# Reading a minibinder's interface with NrdR

NrdR is a bacterial transcriptional repressor that regulates ribonucleotide reductase genes. Our target comes from Brucella melitensis biotype 2, and the site on it is largely helical, with hydrophobic side chains bordered by lysines and arginines.

The target sequence: MRCPYCQSEDTQVKDSRPAEDGAVIRRRRVCSVCGGRFTTFERVQLRDLMVVKKSGRRVPFDRDKLTRSIEVALRKRDVDSERVERAISGIVRQLESAGEAEVTSDEIGRLAMDALKGIDDIAYIRFASVYRNFSKAVDFHNVIDELTVSETGDNLET

The starting binder, 85 residues long: MTKEEKFEEYVKLAKELALEFVKENPDGNDPGEHSKAITKKDGDRHYKAIVIPADDPDYYEFFVIAYAEDPFDGPEAEDFLLKKQ

This is the structural model for those sequences.
Amino acid sequence: MRCPYCQSEDTQVKDSRPAEDGAVIRRRRVCSVCGGRFTTFERVQLRDLMVVKKSGRRVPFDRDKLTRSIEVALRKRDVDSERVERAISGIVRQLESAGEAEVTSDEIGRLAMDALKGIDDIAYIRFASVYRNFSKAVDFHNVIDELTVSETGDNLET
Amino acid sequence: MTKEEKFEEYVKLAKELALEFVKENPDGNDPGEHSKAITKKDGDRHYKAIVIPADDPDYYEFFVIAYAEDPFDGPEAEDFLLKKQ
């Protein structure tokens, strides 16, 4: 593993332990050249998941891109970042467990909207407006109705 | 025009339309009834804006996003509050 501080490849694992309920191996590493300490995370990659864009172009799935798209929807919203991280991990787990080699951008968008229903109503509406091409008042009615159905199970907690 | 200049131009135009909507709906408090979407496509870029009632009853939320193929890949975004009159 290349040191992120001095670029030397002379680094050593000092500690390895499970994280995220056994889904990840967390490794603490030390650079022999500069003494820098850093942490790496190892996850299973069952296969290369490809995203099929609306143009027909295929690109590898990128967790960081999904994270950034959700963060855009949550701009200036007061939401617990750990809750957001768990939601992203849940989406990724669903995509990996489905066993398909390809997924559409629209399918990823549906999973993201499902996650946002439980997090923030404004962010859900923002995200849905992008993925459903909102243009009319009925589109907003439909999204609000979906939030009401989702909240039936949550009314006891808020 | 640069990508950033085109986004700024869209934000300005969409804000003017959003302010007109707010003036027409000065007491709007129902996101199902008092919301507006504004969309534009310019070449391969998508521009979208929404106006919805904010949590603060004196305001609307105005959110703008622009992206090329999908919002995962380097979108531009702005958001701010529009005061009810």

All structures and binding effects here are computed, not measured. Each mutant carries one or two swaps in the binder and is compared with the incumbent, the best design so far.

## The middle of the binder's sheet

The first mutant is F63R, on the binder's third strand, where the phenylalanine rests against target V72 and R126. Introduced into the starting design, it produces a large predicted loss in binding. The mutant cannot be placed reliably, so its contacts are unknown. Arginine probably removes a useful hydrophobic surface while bringing positive charge up to the target's own arginine.

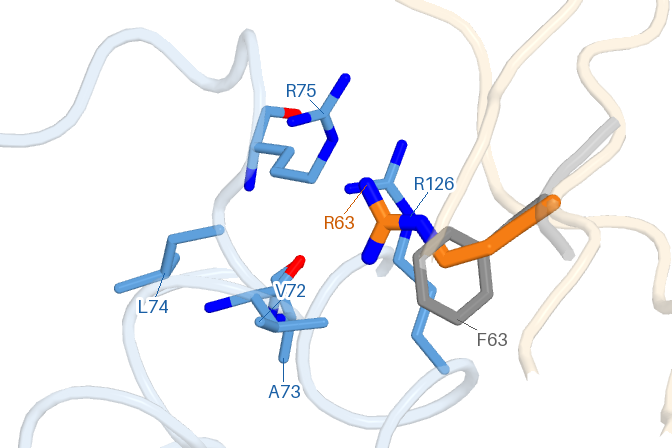
F63R beside target V72, R75 and R126, with the mutant laid onto the earlier pose, the old side chain gray, the new one orange and target residues blue. In every panel, a dashed line is a polar contact in that particular model; the description keeps to bonds found in a majority of the models.

Next, F63L is paired with I65A, which replaces a residue on the same strand that touches target V130. Here is the call for the pair: predicted binding is down. Again the pose is uncertain. Both swaps shrink hydrophobic side chains and may leave the interface underfilled, but neither can be blamed alone.

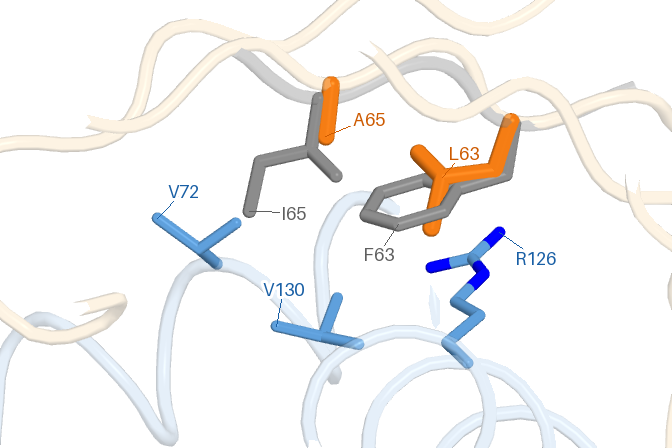
F63L and I65A near target V72, R126 and V130, with the mutant laid onto the earlier pose.

## Around the target's last helix, and within the binder

G32D changes a loop glycine whose backbone hydrogen-bonds to target H141. The predicted consequence is roughly preserved binding. The aspartate finds no lasting partner and the pose shifts: binder P31 leaves target I144, while binder P75 reaches target V72. Gains and losses may offset each other, and the starting design stays.

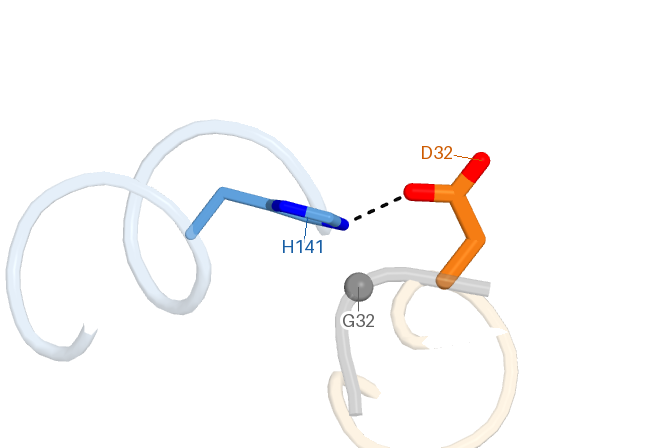
G32D near target H141, with the old binder laid onto the new pose.

K15L, in the binder's first helix, comes with F62L, in its third strand. Neither original residue has a steady contact with the target. With both swaps, the binder may well bind more avidly, according to the prediction, and this mutant becomes the incumbent. The leucines also stay clear of the target. Binder P75 picks up target V72, while binder I52 loses target I125 and binder E61 loses its salt bridge to target R77. These contacts do not explain the gain, which might come from the binder's internal packing and cannot be assigned to either swap.

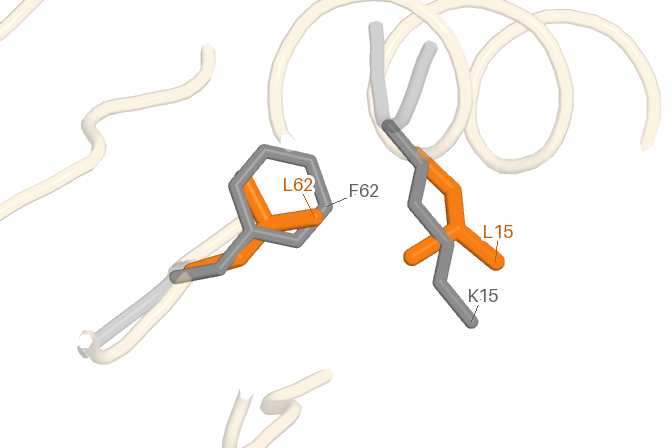
K15L and F62L, with no target residue close enough to be drawn.

G32Q returns to the loop glycine, which now only grazes target A137, F140, H141 and I144. Introduced into the incumbent, it produces essentially no net change in predicted binding. Glutamine lies against target H141 and I144 and hydrogen-bonds to the H141 backbone and to D145. However, binder K48 loses its hydrogen bond to the backbone of target V130. The new contacts seem to buy little, and the glycine stays.

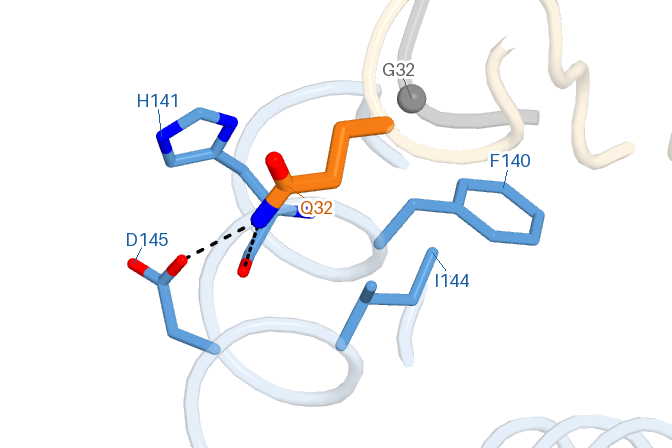
G32Q with target F140, H141, I144 and D145.

A37L enlarges a first-strand alanine nestled against target F134, S135 and F140. This time the call is that predicted binding is down. Leucine reaches target K136 but loses F140, and binder F63 comes away from target V72. The larger side chain may be propping the sheet out of position.

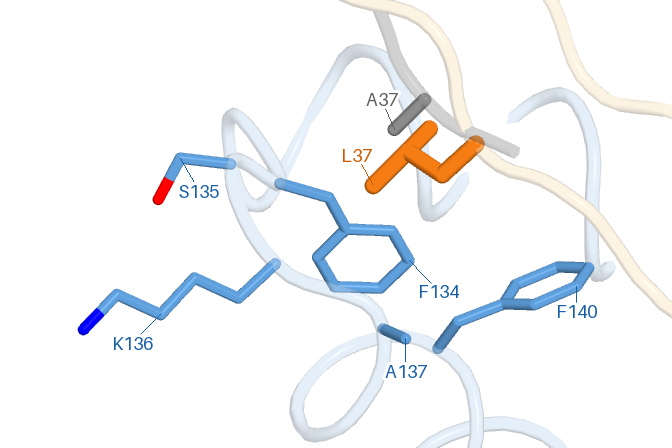
A37L among target F134, S135, K136, A137 and F140.

## The acidic loops and their neighbors

D73Y replaces a loop aspartate that forms salt bridges with target K53 and K65. The consequence is greatly weakened binding in the model. Tyrosine leans on target K65, but a neutral ring cannot form those ion pairs, which is the likely cost.

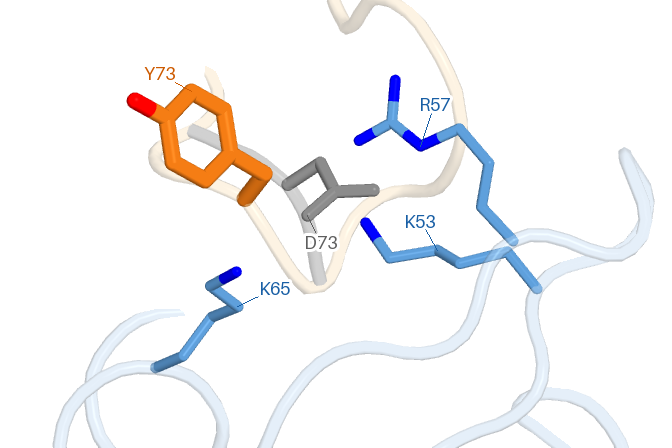
D73Y near target K53, R57 and K65.

D55S alters an aspartate in another loop, where it pairs with target R77. With this swap, the binder is expected to bind less avidly. Serine hardly reaches the arginine. Being shorter and uncharged, it appears to be a poor substitute for the carboxylate.

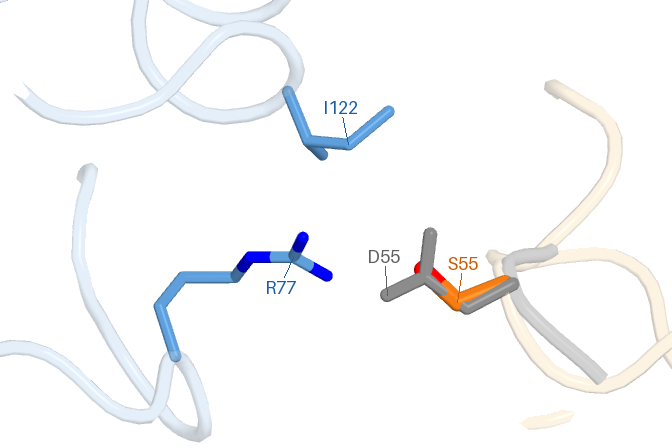
D55S beside target R77 and I122.

F72L changes a loop phenylalanine that sits among target L66, S69, S105, I108, G109 and F127. Introduced into the incumbent, it leaves predicted binding about where it was. Of those partners, leucine keeps only L66, while binder K48 and E69 gain hydrogen bonds to the target's backbone. A smaller hydrophobic residue seems tolerable, perhaps helped by those adjustments, but the phenylalanine is retained.

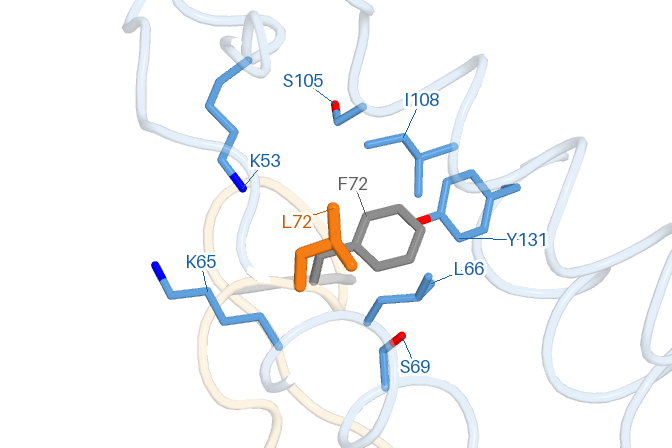
F72L with target residues including L66, S69, S105 and I108.

I65L arrives together with E78K. The isoleucine touches target V130, and the glutamate, on the fourth strand, skims target R75. The call for this pair is that computed binding is down. Leucine still meets V130, and lysine still skims R75. Reversing a charge beside an arginine is a plausible cause, though the leucine's different shape could also matter.

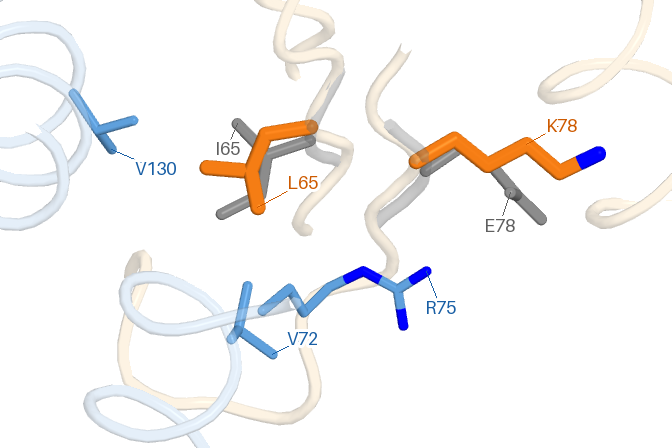
I65L and E78K near target V72, R75 and V130.

## Along H141 and the edges of the sheet

G32A adds a methyl group to the glycine that brushes target A137, F140, H141 and I144. The predicted consequence is strengthened binding, and the swap joins K15L and F62L in the incumbent. Alanine fits against target H141 and I144, and its backbone hydrogen-bonds to H141. It probably fills a small gap and steadies the loop without the polar group that aspartate or glutamine brings.

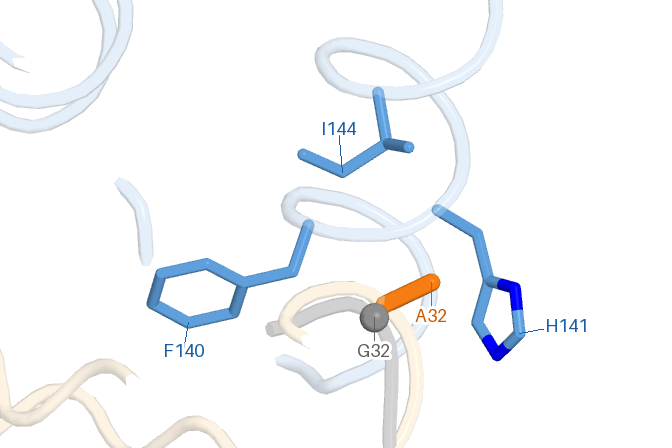
G32A beside target F140, H141 and I144.

A77L enlarges a fourth-strand alanine in light contact with target V72 and R75. With leucine here, the prediction is that the binder may well hold the target less tightly. The new side chain presses against both residues, but binder F63 loses target V72 and binder D73 loses its salt bridges to target K53 and K65. Local bulk seems to come at the expense of more valuable contacts.

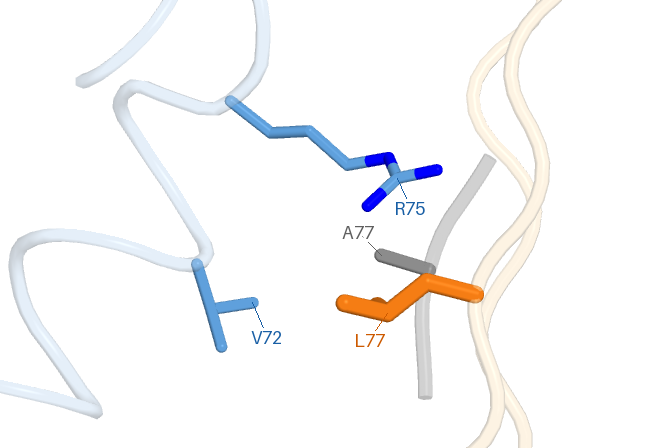
A77L with target V72 and R75.

A32M lengthens the newly installed alanine, which contacts target H141 and I144. Introduced into the incumbent, it produces a loss in modelled binding. Methionine keeps I144 but gives up H141, including the backbone hydrogen bond. Binder E33 also loses target H141, and binder P31 loses target I144. Long side chains can fit here, as glutamine shows, but methionine appears to unseat the loop.

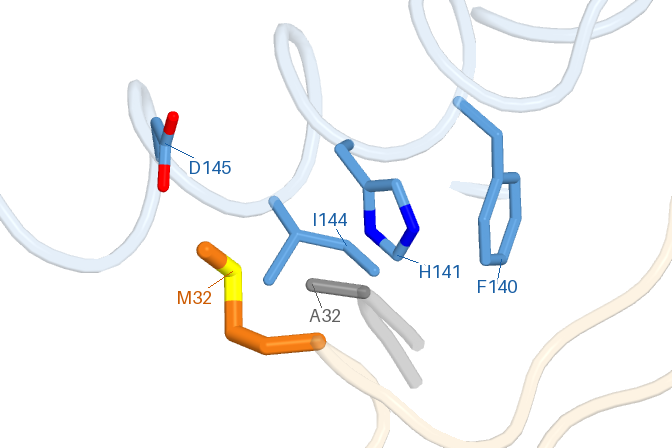
A32M near target F140, H141, I144 and D145.

A37V revisits the alanine facing target F134, S135 and F140. The call for valine is that predicted binding is down. It keeps all those partners and adds target K136, so lost contacts do not explain the result. Taken with leucine, this suggests that the position has little room beyond a methyl group.

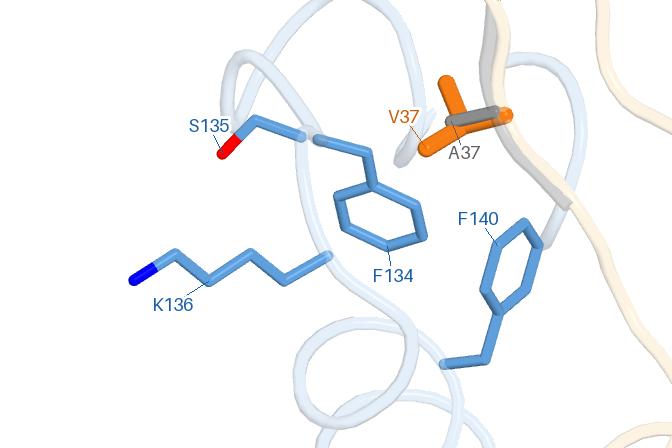
A37V among target F134, S135, K136 and F140.

## The loop facing K53 and S69

D70N turns an aspartate paired with target K53 into its neutral amide. The consequence is sharply weakened predicted binding. Asparagine only brushes the lysine, and farther away binder E33 loses target H141. Because the side chains are so similar in size, the missing charge is the likely cause.

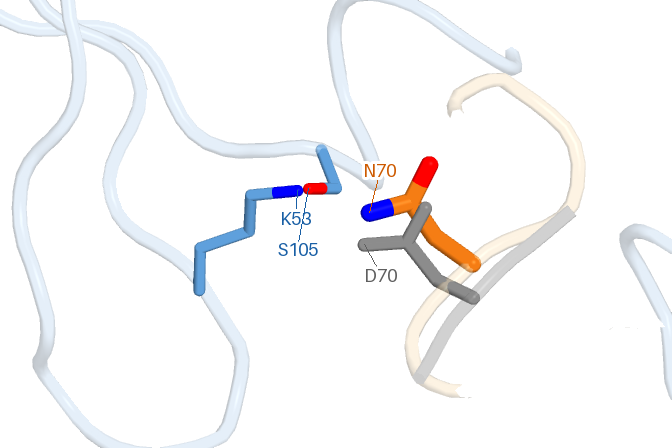
D70N beside target K53 and S105.

F72Q replaces the phenylalanine, which in this incumbent lies against target S69 and F127. With glutamine, the binder is predicted to bind far less avidly. The amide hydrogen-bonds to target Y131, but the ring's contacts disappear. Since leucine is tolerated, this spot probably needs hydrophobic character more than aromaticity.

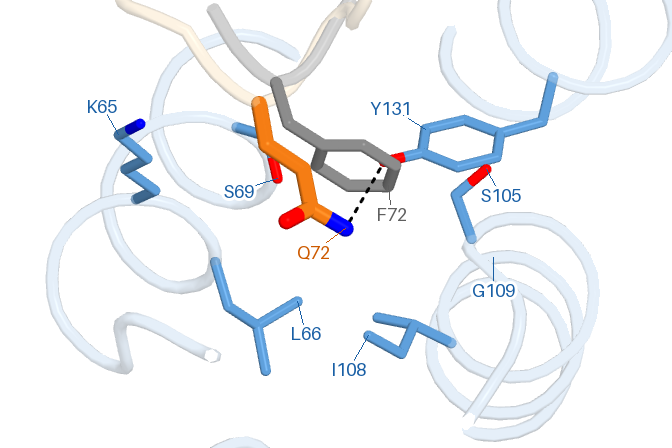
F72Q with target residues including L66, S69, I108 and Y131.

## The patch around F140 and I144

P31I changes the loop proline that touches target I144. Introduced into the incumbent, it produces a predicted gain in binding and is carried forward. Isoleucine keeps I144 and also reaches target I125, which binder I50 relinquishes. Its branched hydrocarbon likely spans the space between these target helices better than proline's compact ring.

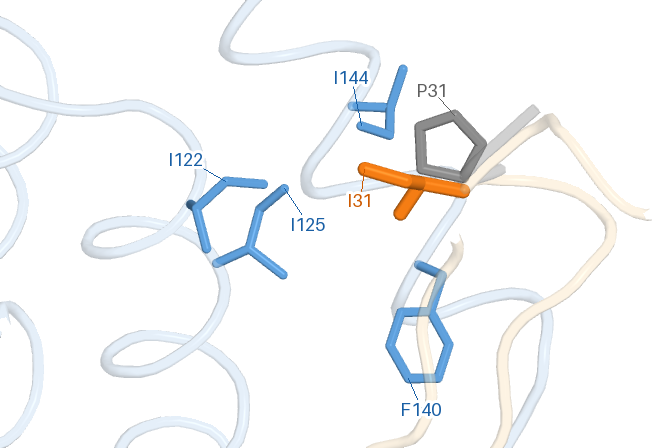
P31I among target I122, I125, F140 and I144.

K36V swaps a first-strand lysine that makes only glancing contact with target F140. Here the call is that computed binding is down. Valine is no more engaged with F140, while binder A32 loses target I144 and binder A37 loses target S135. The effect may be indirect, through a small repositioning of the strand and nearby loop.

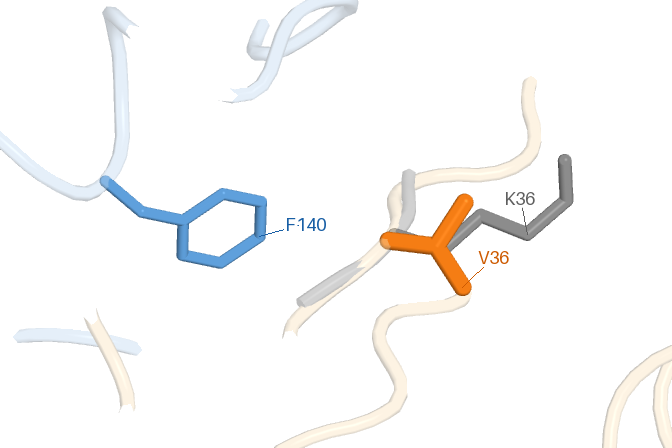
K36V near target F140.

## The whole interface

The best design carries K15L, P31I, G32A and F62L. It is predicted to bind far better than the start, with a confidently modelled interface.

Its sequence: MTKEEKFEEYVKLALELALEFVKENPDGNDIAEHSKAITKKDGDRHYKAIVIPADDPDYYELFVIAYAEDPFDGPEAEDFLLKKQ

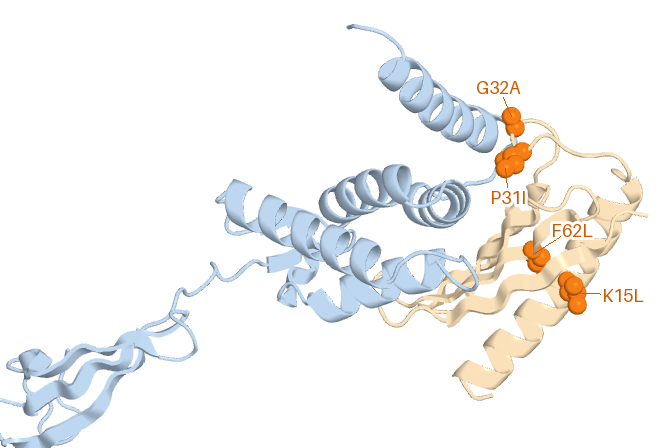
The final complex, with the target pale blue, the binder pale orange and side chains that differ from the start as orange spheres.

The predictions favor hydrophobic contacts fitted closely to the available space. On the binder, that means isoleucine at 31 reaching target I125 and I144, and alanine at 32 against target H141. They also favor keeping F63 against target V72 and R126, and a nonpolar residue, phenylalanine or leucine, at 72 near target L66. The leucines at 15 and 62 help as a pair, apparently indirectly.

Around this center, the predictions favor acidic side chains facing the target's positive charges: binder D70 at target K53, binder D73 at target K53 and K65, and binder D55 at target R77. They argue against neutralizing those aspartates, or placing arginine at binder position 63, glutamine at 72, methionine at 32 or valine at 36. Binder positions 37 and 77 are best left small, since added bulk there makes new contacts yet lowers predicted binding.